Client: The problem at this site is mixed chemistry: a greasy patch sits right beside several positively charged side chains, so a binder has to bury oily surface and answer charge at once. The target is a response regulator from the cyanobacterium Okeania, and the binder is a 63-residue minibinder.
Target: MKSETILIVDNSITVRQLLSMTFIKAGYQVEVAKDGLEVWKKLPNNLHVDLISLNIEMPRMNGQELAWKIRKDSKLQNLPIVFMTSRGTSRMGLAIEQLVKNCAYMTKPYVEEKVLETVKNLLKK
Starting binder: GEEEQKEELEKLFEEFEEAEDEDKEEVLDKQEDLLVDMVMENPKSPDLWPYFNEYWRLYIEIN

Structure prediction before any mutation:
Amino acid sequence: MKSETILIVDNSITVRQLLSMTFIKAGYQVEVAKDGLEVWKKLPNNLHVDLISLNIEMPRMNGQELAWKIRKDSKLQNLPIVFMTSRGTSRMGLAIEQLVKNCAYMTKPYVEEKVLETVKNLLKK
Amino acid sequence: GEEEQKEELEKLFEEFEEAEDEDKEEVLDKQEDLLVDMVMENPKSPDLWPYFNEYWRLYIEIN
């Protein structure tokens, strides 16, 4: 079986690099995108992705807006999403998980073990 | 009900625009609390997405 591919979406090059190292070290294949436009260039046409790691705090199109568009797309609507955010309230996480479905909500700074556990649990579905 | 919550939320969005910089975070906290309550009461309502989008836009503006 080939390993799963994770798409990392974050406007910070530092965050994209850090998460890439984390996922590659754990055996995943990784793709990156700096914004929603790059996501739409990669996902529909040429790239199989098993999970998206999605930063919420991005300019112009935030990660929750992007998730909404993903859930409306007939080919992508079931794609597992891990939201990454600096906004650290557990009530917001519960609300987002009710609204979006098939997702998890995580606060920065991330803990490597927790990120990998969360991704692994979402991929089992 | 839901219409009263939407009106209250819209007032909080206006309050953010009028607030001094030092007070804006407190206004965001109020928006978040109300949004969470609205979702937990009506989780399948697609009308809530624009309010979440506006909240995140304002949060990002000051952070």
């Amino acid at each position: 079986m080939k390993s799963e591919t994770i798409l990392i979406v974050d406007n910070s090059i530092t965050v994209r690099q850090l998460l890439s190292m984390t996922f590659i070290k754990a055996g995943y294949q990784v793709e990156v995108a700096k914004d929603g436009l790059e996501v739409w260039k990669k996902l529909p046409n040429n790239l199989h992705v098993d999970l998206i790691s999605l930063n919420i705090e991005m300019p112009r199109m935030n990660g929750q807006e992007l998730a909404w568009k993903i859930r409306k797309d007939s080919k992508l609507q079931n794609l597992p999403i891990v939201f990454m955010t600096s906004r650290g309230t557990s009530r917001m996480g519960l609300a987002i998980e009710q609204l979006v479905k098939n997702c998890a909500y995580m606060t920065k700074p991330y803990v490597e073990e927790k990120v990998l556990e969360t991704v692994k649990n979402l991929l089992k579905k | 009900g839901e219409e009263e919550q939407k009106e209250e939320l819209e007032k909080l969005f206006e309050e953010f625009e009028e607030a001094e910089d030092e007070d804006k975070e407190e206004v965001l906290d109020k928006q978040e609390d109300l949004l969470v309550d609205m979702v937990m009461e009506n989780p399948k309502s697609p009308d809530l997405w624009p309010y979440f989008n506006e909240y995140w836009r304002l949060y990002i503006e000051i952070n």

Consultant: Everything here, structures and outcomes alike, comes from computation; no affinity is measured. In the starting model, helix 2 of the binder lines up acids against the target's R87 and R91, while helix 3 lays aromatic side chains over the target's Q64, W68, M92 and L99.

Client: Start with Y55V. In the binder's helix 3, Y55 hydrogen-bonds to the target's R87 and packs against its M92. What does valine do there?

Consultant: Y55V comes out behind in the prediction, so the starting design remains the best design so far. The model can't place V55 with confidence, so its contacts can't be read. A likely reason is that valine is smaller and has no polar group to replace tyrosine's hydrogen bond.

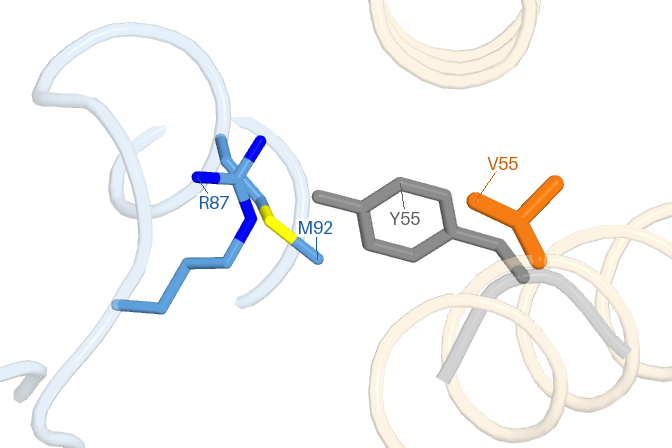
Y55V in close-up, with the old side chain in gray, the new one in orange and the target's R87 and M92 in blue. In every panel, a dashed line is a polar contact in that particular model; the text counts only contacts that most of the models share.

Client: Two positions earlier, N53 rests on the target's E65. What about N53Q?

Consultant: No real change: N53Q is predicted to bind about as well as the best design so far, which stays as it is. Q53 still leans on E65 and gains nothing new. Glutamine is a polar amide just as asparagine is, which probably explains why so little shifts.

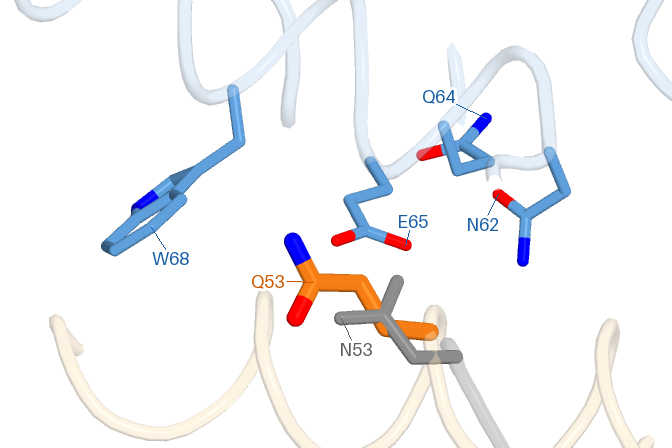
N53Q beside the target's N62, Q64, E65 and W68.

Client: On helix 2, E25 forms a salt bridge with the target's R87. Suppose the edit is E25Y.

Consultant: The modelled interface holds level, and the edit isn't carried forward. Y25 loses the salt bridge and makes only slight contact with R87. The binder's D29 and E32 still pair with that arginine, which may be why losing one acid costs so little.

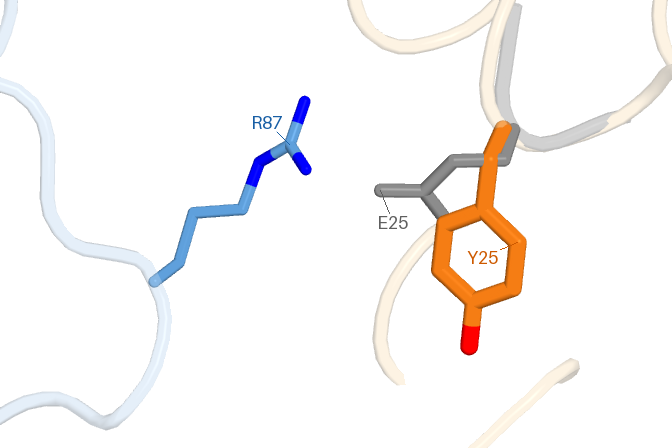
E25Y next to the target's R87.

Client: And P43R? That proline is in the loop between helices 2 and 3, only grazing the target's Q98 and L99.

Consultant: Again the prediction sees no meaningful difference, and P43 stays. R43 finds no lasting partner on the target. Since the proline contributes little contact here, there is probably little to lose.

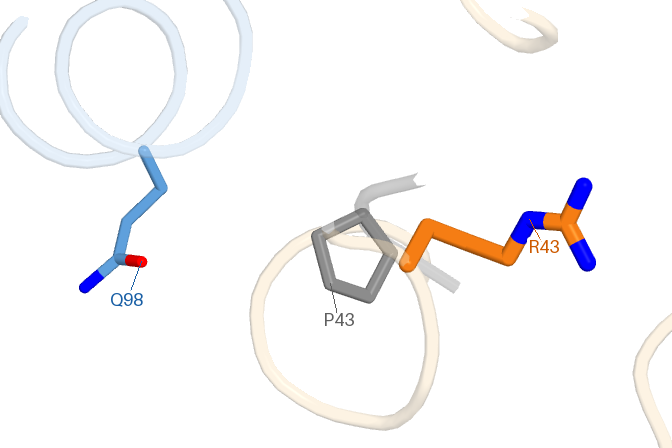
P43R near the target's Q98.

Client: Next, a triple variant: E7K, W49Y and W56F. E7 is on helix 1, away from the target. W49 packs on the target's Q64, W68, L99 and V100; W56 covers its I56, E57, Q64, R87 and M92.

Consultant: Taken together, the three edits leave predicted binding about where it is, so none is kept. K7 still touches nothing. Y49 keeps W68, L99 and V100, while F56 keeps only I56 and Q64. Elsewhere, the binder's N53 gains Q64 and I60 gains N62. Both replacements on helix 3 remain aromatic, which may soften the loss, but the edits can't be judged separately.

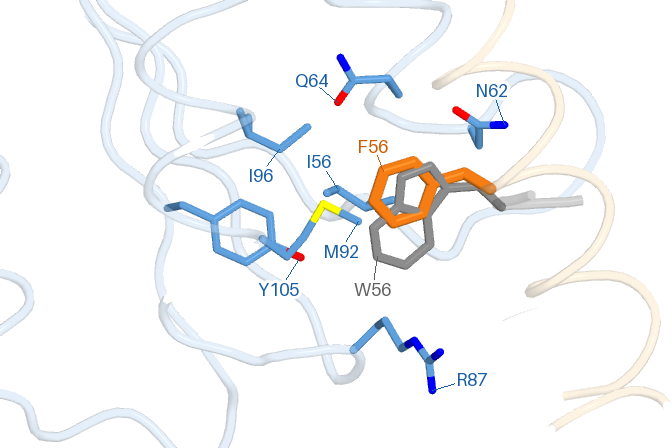
W56F among the target's I56, N62, Q64, R87, M92, I96 and Y105.

Client: Now F52E with Y59D. F52 packs on the target's Q64, M92 and L99, and Y59 on its E57 and R87.

Consultant: This variant is predicted to impair binding severely, and the best design so far is unchanged. Neither new side chain has a trustworthy position. Both edits trade an aromatic ring for a negative charge, and at 52 that charge would face largely nonpolar neighbors. That is a plausible cause, though the pair doesn't show which edit does more harm.

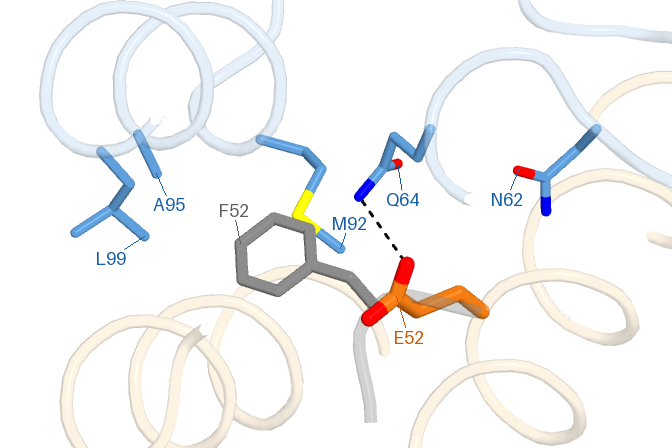
F52E against the target's N62, Q64, M92, A95 and L99.

Client: Another triple: E32D, D37S and Y55H. E32 pairs with the target's R87, hydrogen-bonds to its T89 and packs on T89 and M92. D37 forms a salt bridge with the target's R91, and Y55 has the R87 and M92 contacts you describe above.

Consultant: The modelled interface deteriorates, and all three edits are dropped. None of the new side chains is placed reliably. One charge is certainly removed, since serine can't form a salt bridge with R91, but the decline can't be assigned to that edit alone.

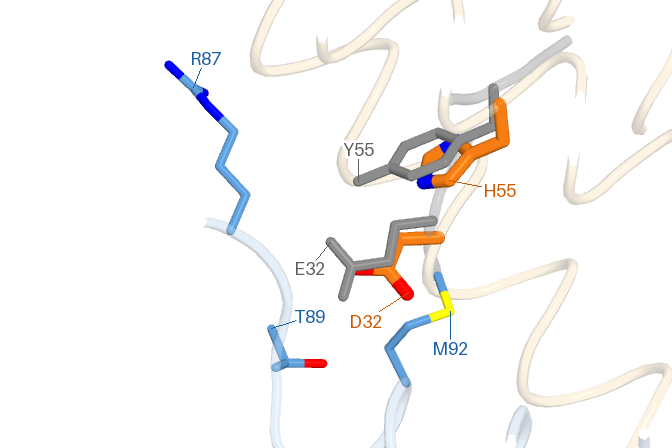
E32D and Y55H near the target's R87, T89 and M92.

Client: Back to position 53, this time N53I. The asparagine touches only the target's E65.

Consultant: N53I is predicted to improve binding by a wide margin and becomes the best design so far. I53 packs on the target's Q64, E65 and W68, and its backbone hydrogen-bonds to N62. The binder's L48 also reaches L99, while W56 loses E57. The likely gain is nonpolar surface against the tryptophan, which neither asparagine nor glutamine supplies.

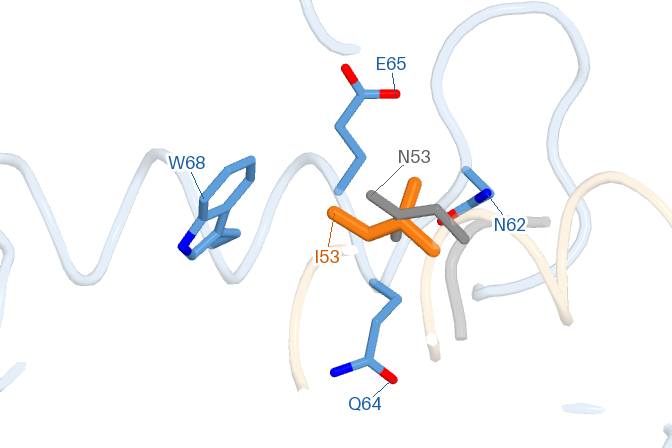
N53I with the target's N62, Q64, E65 and W68.

Client: With I53 in place, consider D33Q plus Y55D. D33 forms a salt bridge with the target's R91; Y55 still bonds to R87 and packs on M92.

Consultant: The pair comes out behind, so the N53I design stays in front. Q33 has no steady contact, while D55 forms a salt bridge with R87. Around them, the binder's D29 loses its own bridge to R87, and contacts by W49, W56 and I60 rearrange. Glutamine is uncharged and can't replace the bridge to R91, but the loss can't be divided between the two edits.

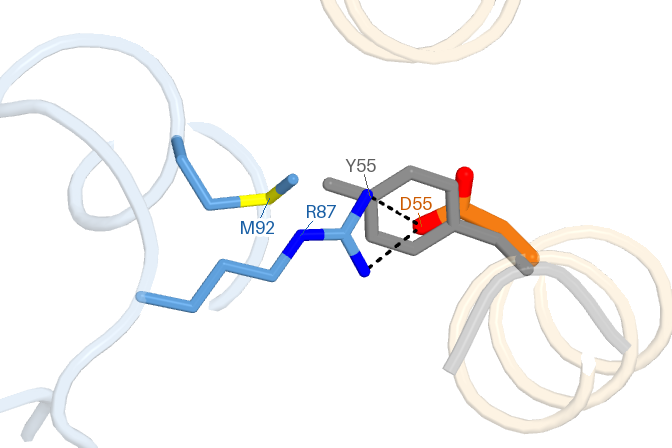
Y55D, made together with D33Q, beside the target's R87 and M92.

Client: V36A and F52M, then. V36 packs on the target's R91 and A95. F52 now covers its Q64, M92, I96 and L99.

Consultant: The modelled interface improves, and both edits are carried forward. A36 keeps R91 but gives up A95, while M52 holds all four of the phenylalanine's contacts. The binder's D33 adds a backbone hydrogen bond to R91, and W56 picks up I96. Methionine is nonpolar like phenylalanine, which fits the retained packing. How much each edit contributes is unknown.

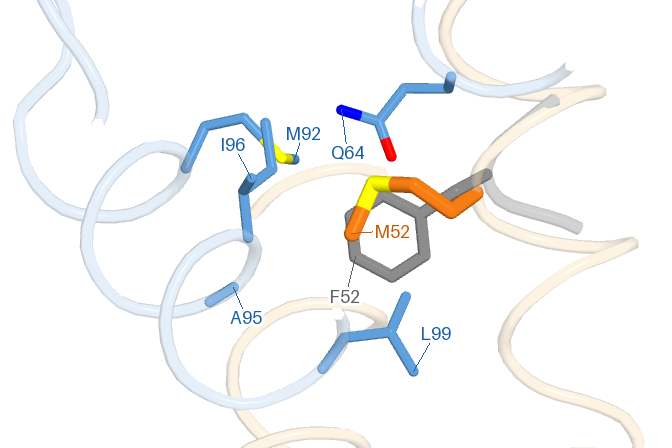
F52M over the target's Q64, M92, A95, I96 and L99.

Client: Y55D on its own, then, in this improved design. Y55 has the same two partners, R87 and M92.

Consultant: It is predicted to impair binding, so Y55 stays. D55 does form a salt bridge with R87, but it no longer packs on M92. Here the edit stands alone, which suggests that the added charge doesn't repay the lost aromatic surface.

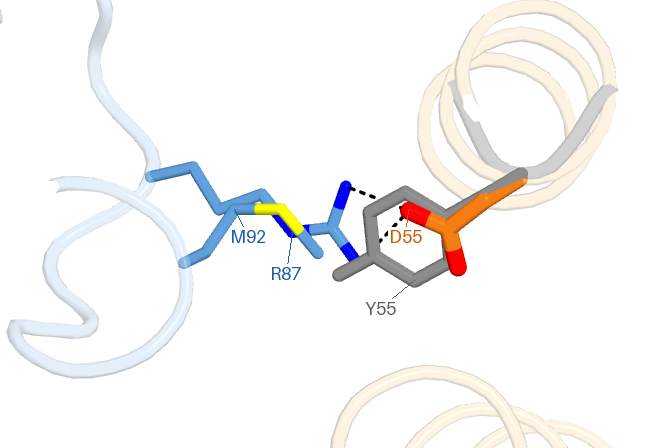
Y55D as a single edit, with the target's R87 and M92.

Client: What if Y55D comes with W49M and P50Y? W49 packs on the target's A67, W68, R71, L99 and V100, and P50 on its W68.

Consultant: This variant also falls behind the best design so far, which is kept. M49 retains W68, L99 and V100; Y50 has only slight contact with W68; D55 again pairs with R87. Y55D is unfavorable by itself, so it may account for the result, leaving W49M and P50Y unjudged.

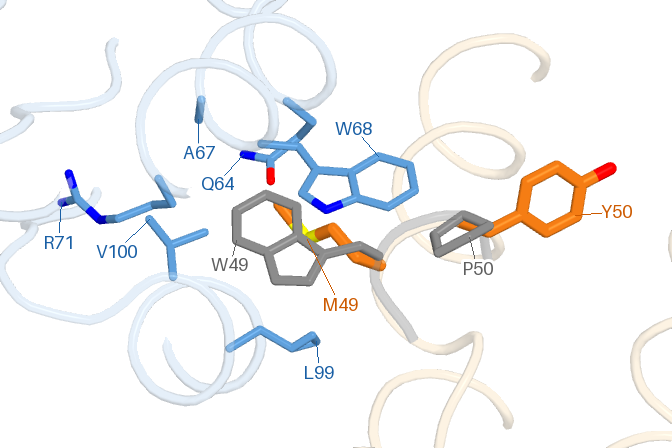
W49M and P50Y around the target's Q64, A67, W68, R71, L99 and V100.

Client: Try M52L with I53N. M52 covers the target's Q64, M92, I96 and L99; I53 packs on its Q64, E65 and W68.

Consultant: Predicted binding drops sharply, and neither edit is kept. L52 holds Q64 and M92 but loses I96 and L99. N53 hydrogen-bonds to N62 yet packs only on E65. Returning a polar side chain to 53 probably hurts, since it gives up the tryptophan contact, but the share due to M52L stays open.

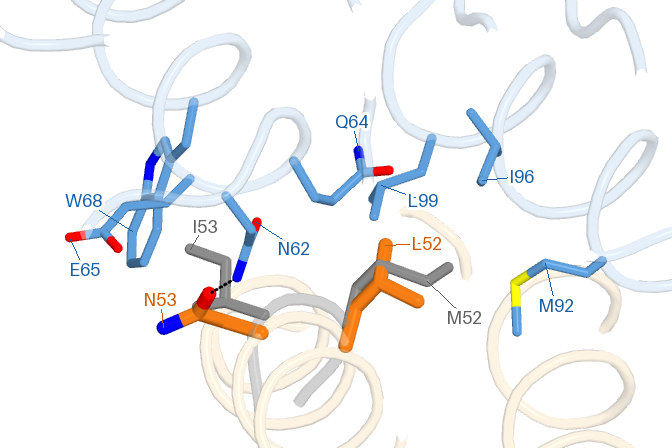
M52L and I53N with the target's N62, Q64, E65, W68, M92, I96 and L99.

Client: Next come K44D, W49H and R57N. K44, in the loop, has no steady partner. W49 packs on the target's A67, W68, R71, L99 and V100, and R57 just grazes its N62.

Consultant: The trio comes out ahead in the prediction and becomes the best design so far. D44 forms a salt bridge with the target's K101, and N57 hydrogen-bonds to N62. H49 keeps only W68 and L99, and a few contacts by the binder's V39, L48 and I60 disappear. Opposite charges meeting at K101 offer a reasonable explanation, though no edit is tested alone.

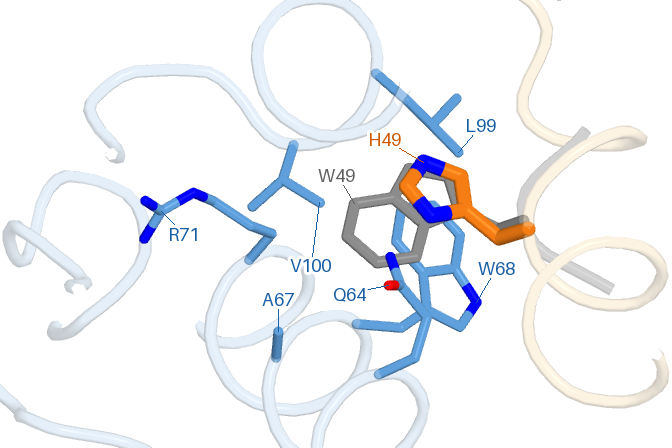
W49H near the target's Q64, A67, W68, R71, L99 and V100.

Client: On helix 2, V39Y and M40K. V39 packs on the target's A95 and L99, M40 on its Q98.

Consultant: The modelled interface deteriorates badly, so V39 and M40 remain. Y39 still packs on A95 and L99, whereas K40 loses its hold on Q98. Those contacts don't explain so large a drop, and the two edits can't be separated.

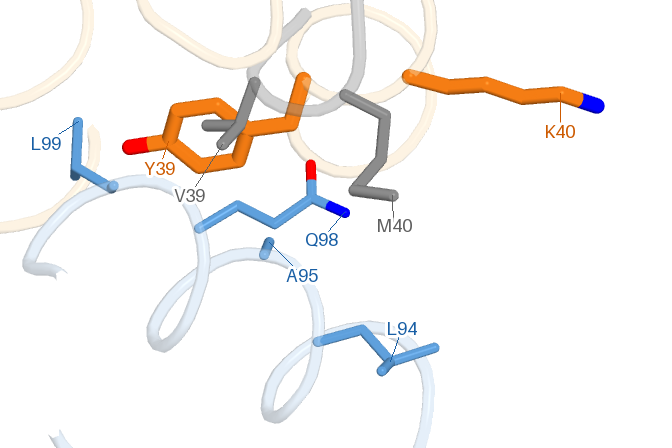
V39Y and M40K by the target's L94, A95, Q98 and L99.

Client: And V39F, L48Y and I53G together? V39 has those same partners, L48 barely meets the target's L99, and I53 packs on Q64, E65 and W68 with a backbone hydrogen bond to N62.

Consultant: Far behind in the prediction; the best design so far stands. None of the three replacements has a dependable pose. Glycine has no side chain to cover W68, which probably contributes, but the bulkier residues at 39 and 48 may matter too.

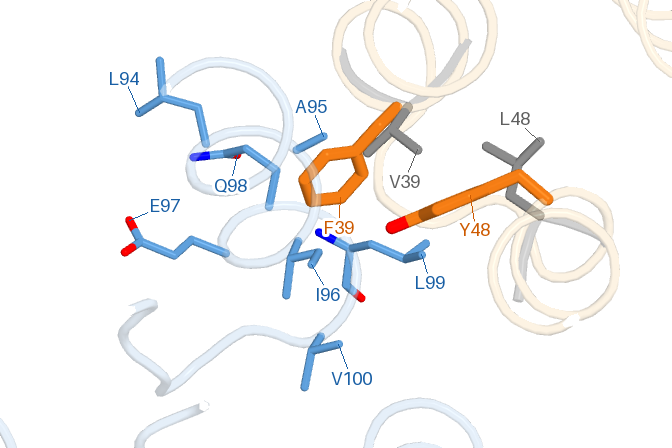
V39F and L48Y, laid onto the earlier design's pose, near the target's L94, A95, I96, E97, Q98, L99 and V100.

Client: So which design is the overall best?

Consultant: The one carrying N53I, V36A, F52M, K44D, W49H and R57N, predicted to bind far better than the start.
Final binder: GEEEQKEELEKLFEEFEEAEDEDKEEVLDKQEDLLADMVMENPDSPDLHPYMIEYWNLYIEIN

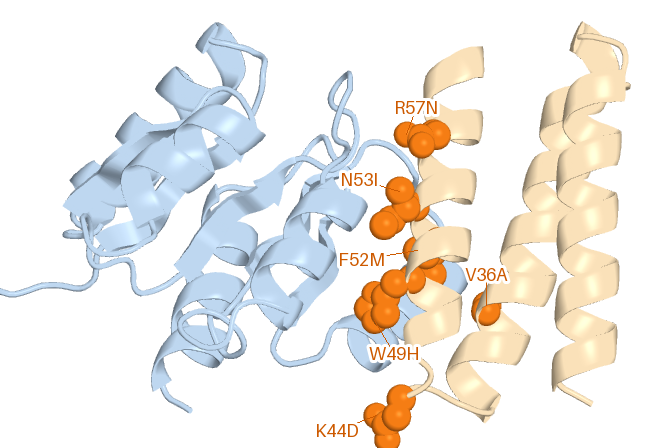
The whole final complex, with the target in pale blue, the binder in pale orange and the side chains that differ from the start as orange spheres.

Client: What does this target want from a binder?

Consultant: The predictions favor a nonpolar side chain at 53, against the target's W68; isoleucine is the clearest gain, and polar residues there do no better than the start. They favor tyrosine at 55, where it serves both R87 and M92. Aspartate alone falls short there, as does valine.

At 52, a large nonpolar residue suits Q64, M92, I96 and L99. Methionine appears in an improved design, while glutamate appears in a much weaker one, each alongside another edit. Valine at 39 and methionine at 40 look worth keeping, though their replacements are only tried in combination.

Acids at 29, 32, 33 and 37 match R87 and R91, and an acid at 44 can reach K101. Not every charge is essential: E25 can go at little predicted cost. Position 49 seems tolerant, since histidine sits in the best design despite touching less than tryptophan. What to avoid is a charge facing the greasy patch, or a salt bridge bought by giving up good packing.